# Fitting a minibinder to 1-pyrroline-5-carboxylate dehydrogenase

How can a small protein cover exposed hydrophobic side chains while accommodating the backbone groups and positive charges among them? This site on 1-pyrroline-5-carboxylate dehydrogenase from Gammaproteobacteria poses that problem for a 74-residue minibinder.

Target sequence: MIKQIFSVDLYIRIYANKYIIRDITNPAAPEQTFESPDAFTTERLLVGRFSVGESVLKNAIKVFCSKKWLTPSPRVLIQPMDMTEGGLSEVEDRLFRELALGAGARKVVIWVGKELSVIEAQEKLDTKG

Starting binder: SDEVLEKLVRYTGGIDTFQFHDGPNMSATLRITYDENGEPVLSVTPEKGDASKAEIKRRVRTRLRAAIAAVEAQ

The binder's first strand forms backbone hydrogen bonds with target W69, T71 and S73, while its two helices meet target M1, I2, W69 and L70. Every structure and binding effect here is computed, not measured. Each variant is made from, and compared with, the best design so far, called the reference.

## Q19M and R63L

Binder Q19, on the first strand, touches target C65 and hydrogen-bonds to T71 and S73. Binder R63, on the second helix, lies against target W69. What happens to binding with Q19M and R63L?

Result: Predicted binding improves, and this variant becomes the reference. M19 gives up the S73 bond but adds target I61 and G104, while L63 stays against W69. Binder T17 gains a hydrogen bond to target S73. Broader nonpolar packing may explain the gain, though neither substitution is tested alone.

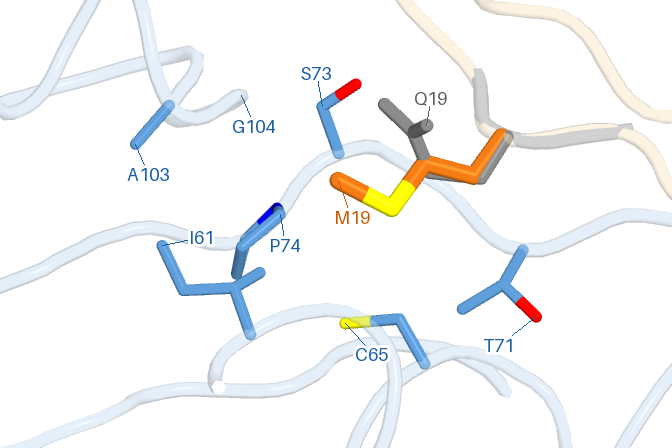
Q19M near target I61, C65 and G104, with the old side chain gray, the new one orange and target residues blue. Dashes in these pictures mark polar contacts in a single prediction; the description keeps to bonds found in a majority of the models.

## L64Q

Binder L64, on the second helix, rests on target W69. Imagine a variant differing only by L64Q: how does its affinity compare?

Result: Predicted affinity is far lower. Q64 only grazes W69, and binder E47 loses its salt bridge to target K62. A polar amide is probably a poor replacement for leucine against the indole ring.

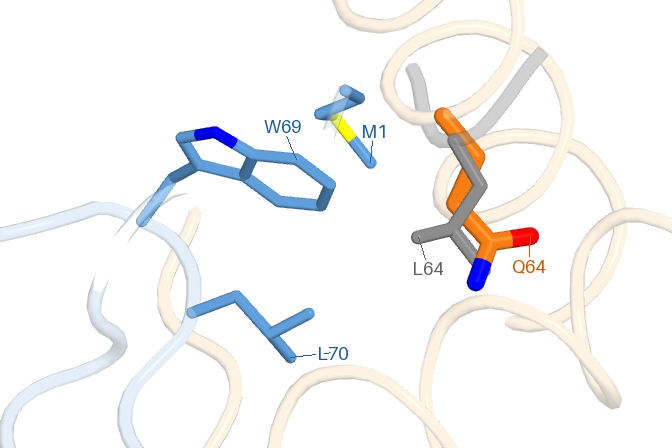
L64Q beside target W69 and L70.

## L8A and I15P

Binder L8, on the first helix, contacts target L70, and binder I15, in the following loop, contacts target P72 and R106. Do L8A and I15P deserve priority?

Result: No, predicted binding falls sharply, and no reliable bound arrangement emerges. Alanine shortens a hydrophobic side chain and proline restricts the loop, so either could be responsible.

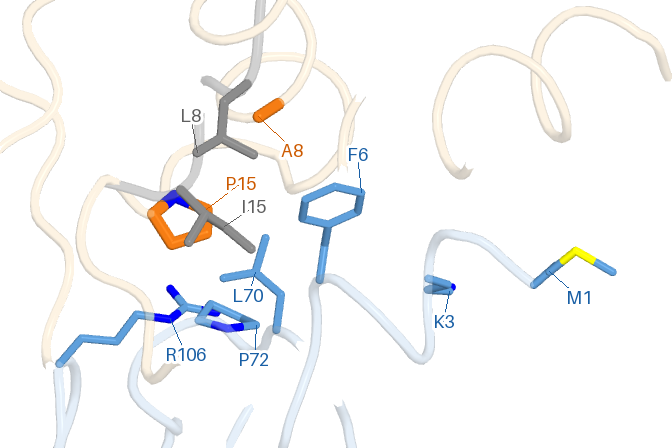
L8A and I15P with target L70, P72 and R106.

## M19D

The binder's M19 sits among target I61, C65 and G104. Does the M19D variant bind less well than the reference?

Result: Yes, it is predicted to bind less well. D19 keeps C65 and the backbone bond to target T71, but misses I61 and G104. A short, charged side chain seems ill suited to this largely nonpolar patch.

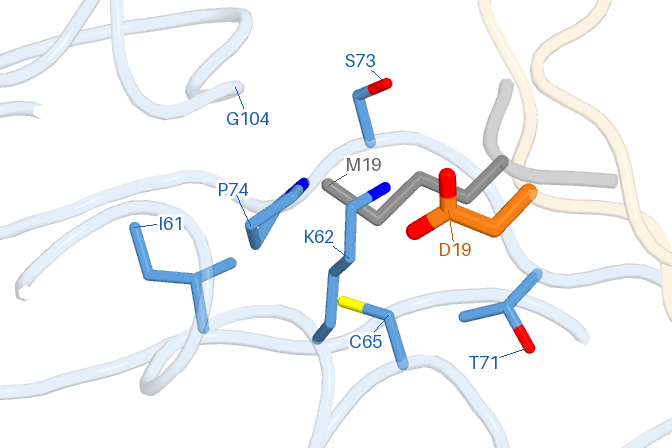
M19D near target I61, C65, T71 and G104.

## I15G and M19D

Binder I15 meets target P72 and R106, while binder M19 reaches target I61, C65 and G104. Do I15G and M19D tighten or loosen the modelled complex?

Result: They loosen it greatly, leaving the binder's placement uncertain. M19D alone does less harm, suggesting that glycine adds a cost through lost packing or greater loop flexibility.

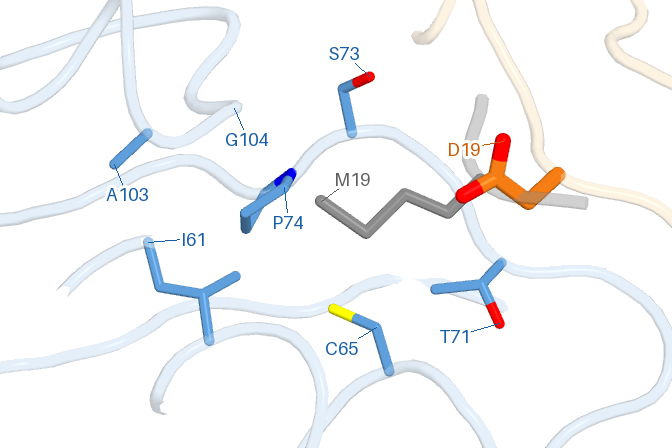
The M19D substitution of this pair, with target I61, C65 and G104.

## M19A and L63M

Binder M19 covers target I61, C65 and G104, and binder L63 touches target W69. Are M19A and L63M bad news for binding?

Result: Yes, predicted binding weakens. M63 still meets W69, but A19 loses I61 and G104. The same loss with aspartate suggests that reach matters at position 19, although L63M may contribute.

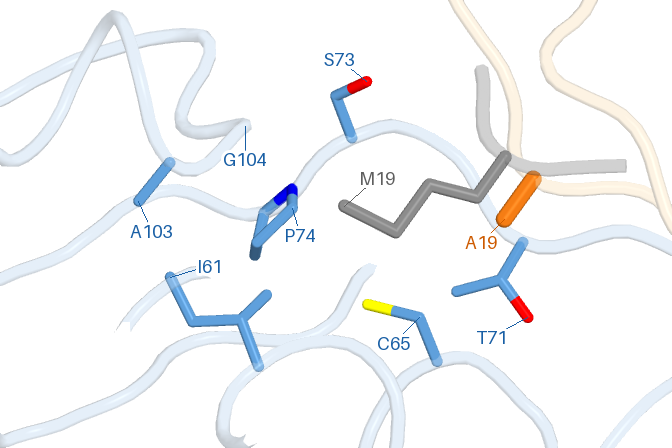
M19A with target I61, C65 and G104.

## L8Y and I15K

Binder L8 lies on target L70, and binder I15 on target P72 and R106. What happens with L8Y and I15K?

Result: Predicted binding gets much weaker, with no dependable model of the complex. Tyrosine may crowd L70, or R106 may repel lysine, but there are no reliable contacts to check.

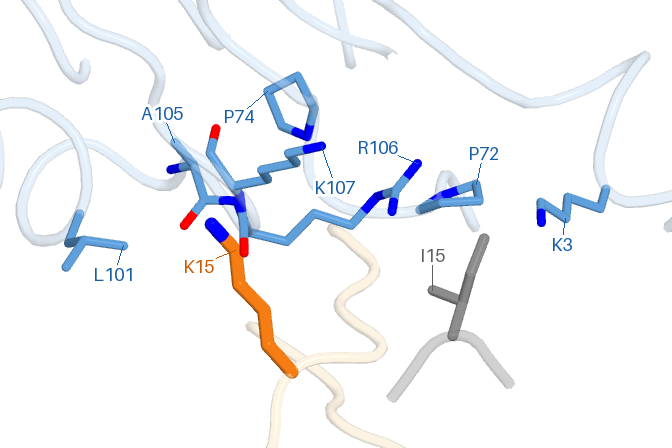
I15K laid onto the reference's pose, near target P72 and R106.

## F20M and L30A

On the binder's first strand, F20 contacts target W69 and L70; on its second, L30 just brushes L70. How would affinity compare with F20M and L30A?

Result: Computed affinity is far lower, and the binder cannot be placed with confidence. Losing the aromatic ring could weaken the interface, while shortening L30 could undermine the binder's fold.

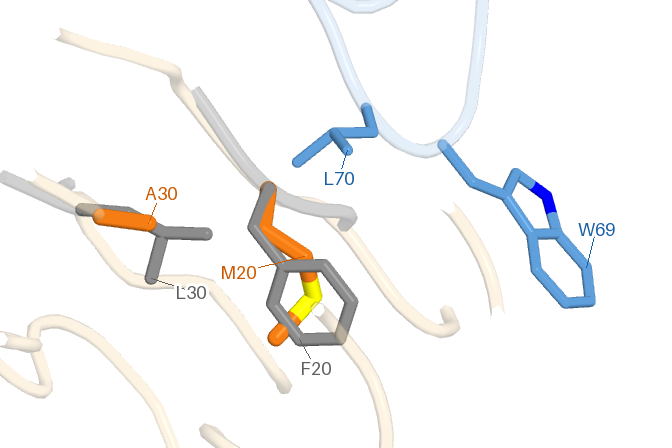
F20M and L30A beside target W69 and L70.

## T12F and M19L

Binder T12, on the first helix, has no consistent target contact, while M19 touches target I61, C65 and G104. Is a variant with T12F and M19L worth prioritizing?

Result: No, expected binding drops steeply. F12 reaches target P72, but L19 misses I61 and G104. Binder L8 and F20 both lose target L70, and the E47 salt bridge disappears. The new ring may shift the binder, and branched leucine may lack methionine's reach.

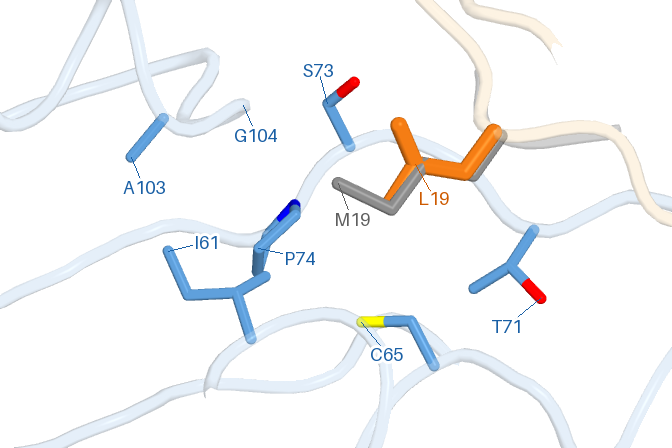
M19L near target I61, C65 and G104.

## K7R and H21Y

Binder K7, on the first helix, makes no lasting target contact. H21, on the first strand, touches target S66 and pairs with the backbone of W69. Does a variant with K7R and H21Y bind less well?

Result: No, it is predicted to bind better and becomes the reference. Y21 keeps histidine's contacts and adds target K62 and C65, although binder F20 loses target L70. Since R7 finds no steady partner, the larger ring is a plausible but unproven cause.

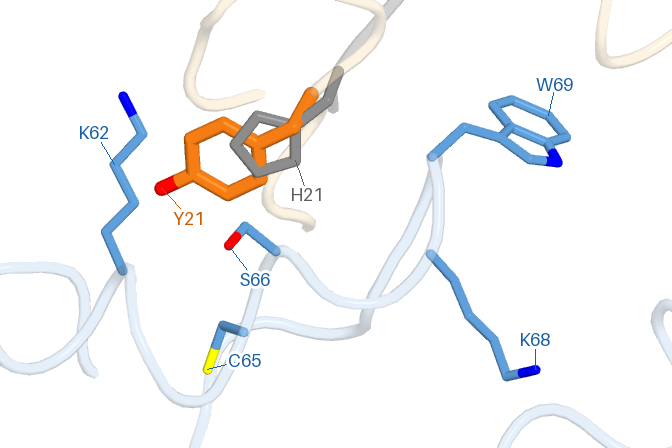
H21Y with target K62, C65, S66 and W69.

## F18T

Binder F18, on the first strand, spans target L70, T71 and P72 and makes a backbone hydrogen bond to S73. Does F18T tighten or loosen the computed complex?

Result: It loosens it severely, and no convincing binding geometry remains. Small, polar threonine probably cannot cover the surface beneath the phenyl ring.

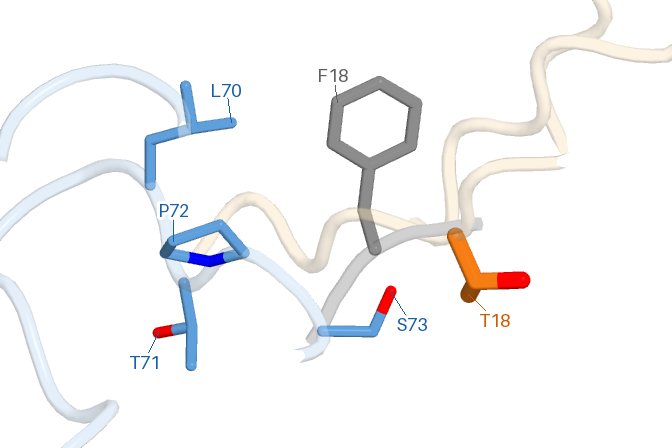
F18T beside target L70, T71, P72 and S73.

## Y11P and M19K

Binder Y11, on the first helix, touches target I2. In this reference, binder M19 meets target I61, C65, S73 and P74. Are Y11P and M19K bad news?

Result: Yes, predicted binding is far worse, and the bound position is unresolved. Proline may disrupt the helix, and lysine brings charge to a mostly nonpolar patch; their effects cannot be separated.

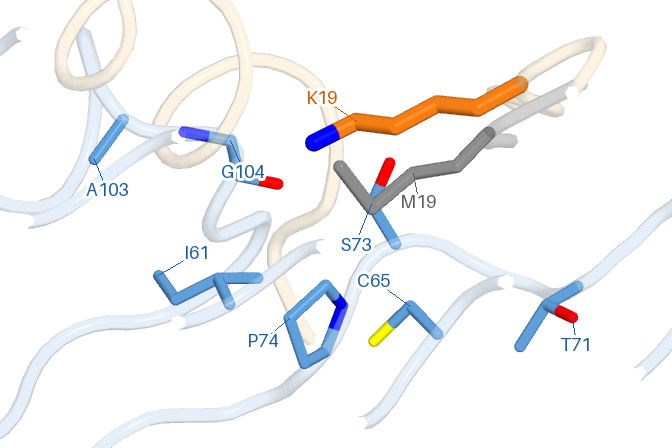
M19K laid onto the reference's pose, among target I61, C65, S73 and P74.

## F18Y and L64M

Binder F18 lies along target L70, T71 and P72, and binder L64 against target W69. What do F18Y and L64M do to binding?

Result: Predicted binding gets weaker. Both positions keep their partners, so their own contacts do not explain the decline. Binder Y21 loses target K62 and C65, perhaps reflecting a shift of the strand.

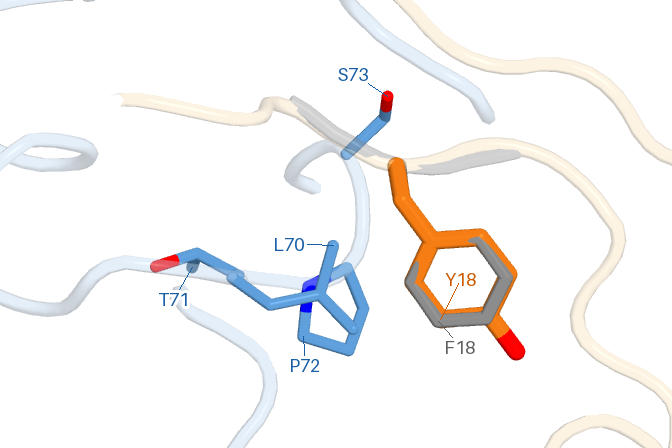
F18Y with target L70, T71, P72 and S73.

## L8K

Binder L8 makes a nonpolar contact with target L70. Suppose only L8K is introduced: how does affinity compare?

Result: Predicted affinity is far below the reference's, with no trustworthy placement of the binder. This isolates position 8, where burying a charge against leucine is probably costly.

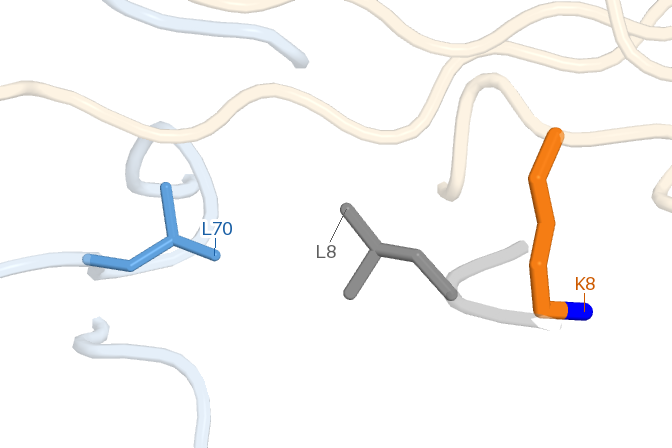
L8K laid onto the reference's pose, beside target L70.

## L8I and A67V

Binder L8 touches target L70, and binder A67, on the second helix, touches target I2. Should L8I with A67V be a priority?

Result: No, modelled binding falls a long way. V67 keeps I2, but I8 has no steady contact. Target L70 gains binder V60 and L63 while losing F18; binder F20 loses target W69, and binder Y21 loses target K62. Either β-branched side chain might force this rearrangement.

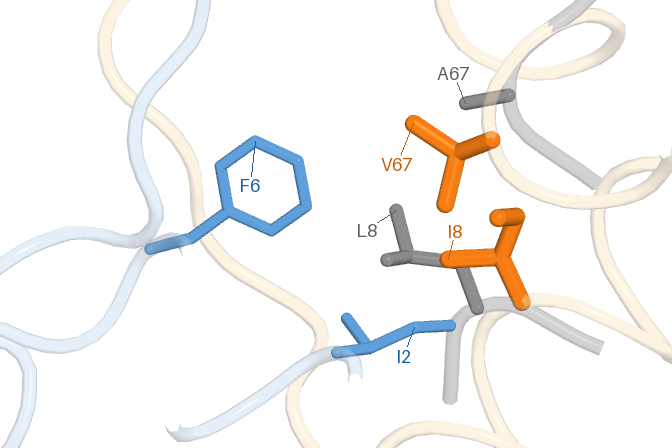
A67V and L8I near target I2 and F6, with the old binder laid onto the new pose.

## I15M and F18R

Binder I15 contacts target P72 and R106, and binder F18 covers target L70 through P72. Does a variant with I15M and F18R bind less well?

Result: Yes, far less well in the prediction, which yields no credible complex. As with F18T, losing the ring is a likely cause, though I15M may share responsibility.

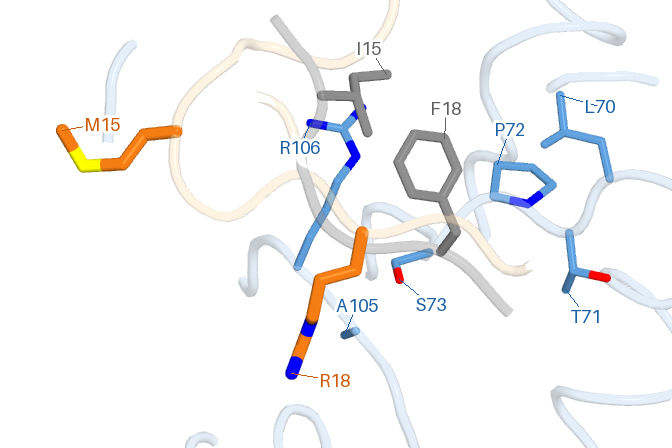
F18R and I15M with target L70, T71, P72 and R106.

## Y11E

Binder Y11 leans on target I2. In the model, does Y11E tighten or loosen the complex?

Result: It tightens the modelled complex, and this variant becomes the reference. E11 touches target M1 and hydrogen-bonds to the backbone of M1 and I2, while binder F20 regains target L70. The carboxylate probably suits the hydrogen-bond donors exposed at the start of the target chain.

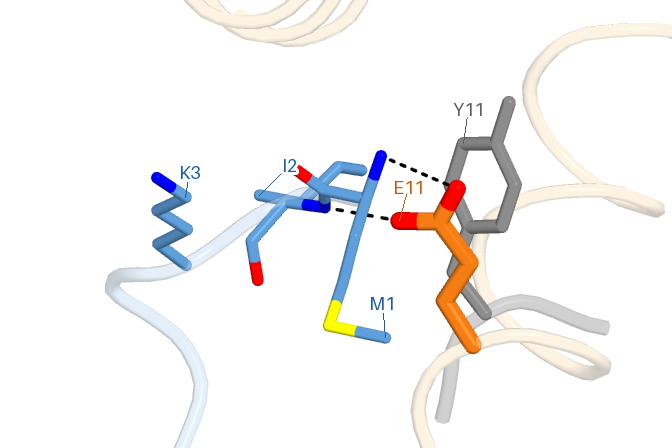
Y11E beside target M1, I2 and K3.

## L64E

Binder L64 sits against target W69. Is L64E bad news for binding?

Result: Yes, predicted binding is much weaker. E64 still touches W69, but binder E11 loses its M1 packing and I2 bond, and binder M19 trades target G104 for S73. A new salt bridge from binder E47 to target K58 does not compensate. Together with L64Q, this suggests that position 64 needs a nonpolar side chain.

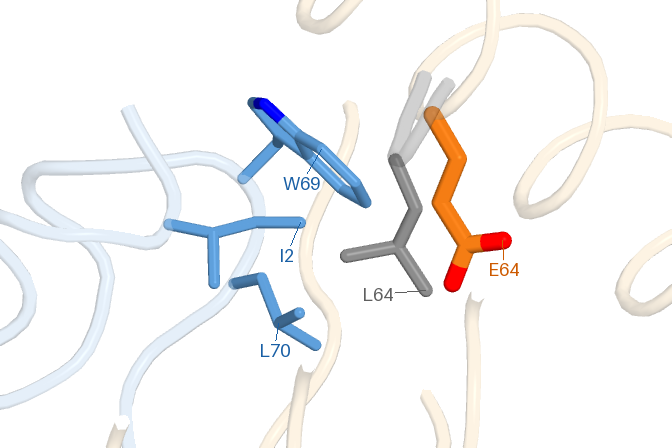
L64E near target I2, W69 and L70.

## R7K and F20Y

Binder R7 only skims target M1, while binder F20 contacts target W69 and L70. What happens with R7K and F20Y?

Result: Predicted binding weakens. K7 has no stable contact, Y20 keeps W69 but loses L70, and binder Y21 loses target K62 and C65. The added hydroxyl may fit poorly in nonpolar surroundings, though an effect of R7K cannot be excluded.

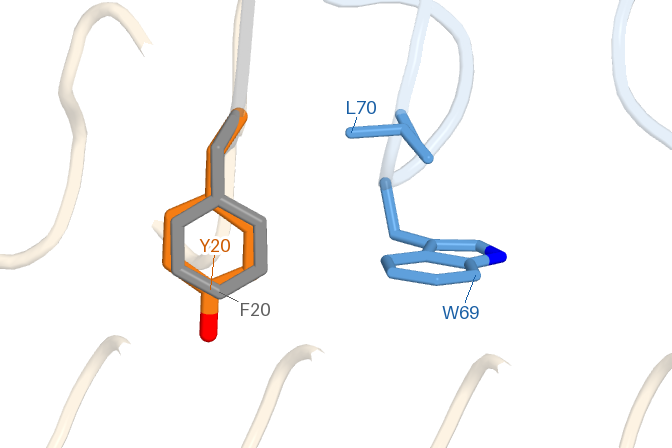
F20Y beside target W69 and L70.

## What this target wants from a binder

The best design carries K7R, Y11E, Q19M, H21Y and R63L. It is predicted to bind far better than the starting design, and its interface is modelled with confidence.

Final binder: SDEVLERLVRETGGIDTFMFYDGPNMSATLRITYDENGEPVLSVTPEKGDASKAEIKRRVRTLLRAAIAAVEAQ

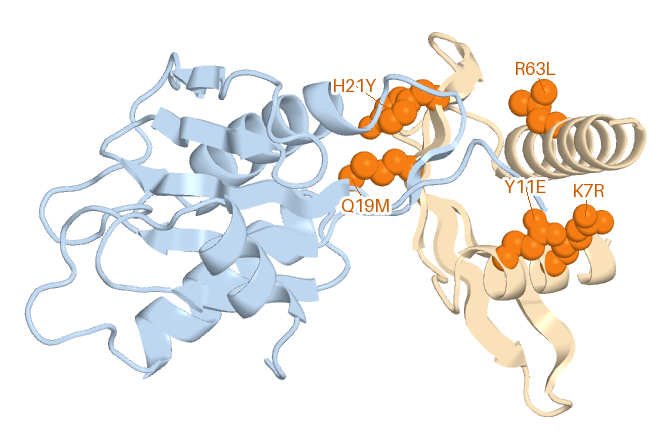
The final complex, with the target pale blue, the binder pale orange and side chains that differ from the start as orange spheres.

The predictions favor a binder strand whose positions 17, 19 and 21 pair with the target backbone, surrounded by closely fitted hydrophobic side chains. Single substitutions give the clearest support for binder L8 against target L70, binder F18 across target L70 to P72, binder L64 against target W69, and a long, flexible M19 reaching target I61 and G104. The favored polar addition is binder E11, which bonds to the backbone of target M1 and I2.

Paired substitutions give less direct support for aliphatic I15 and L63 and aromatic F20 and Y21 on the binder; R7 is carried along without a clear role. The predictions argue against charge at positions 8, 19 and 64, an amide at 64, loss of the ring at 18, and probably glycine or proline at 15. Even conservative changes such as L8I, M19L and F20Y appear in variants with weaker predicted binding, so shape likely matters alongside hydrophobicity.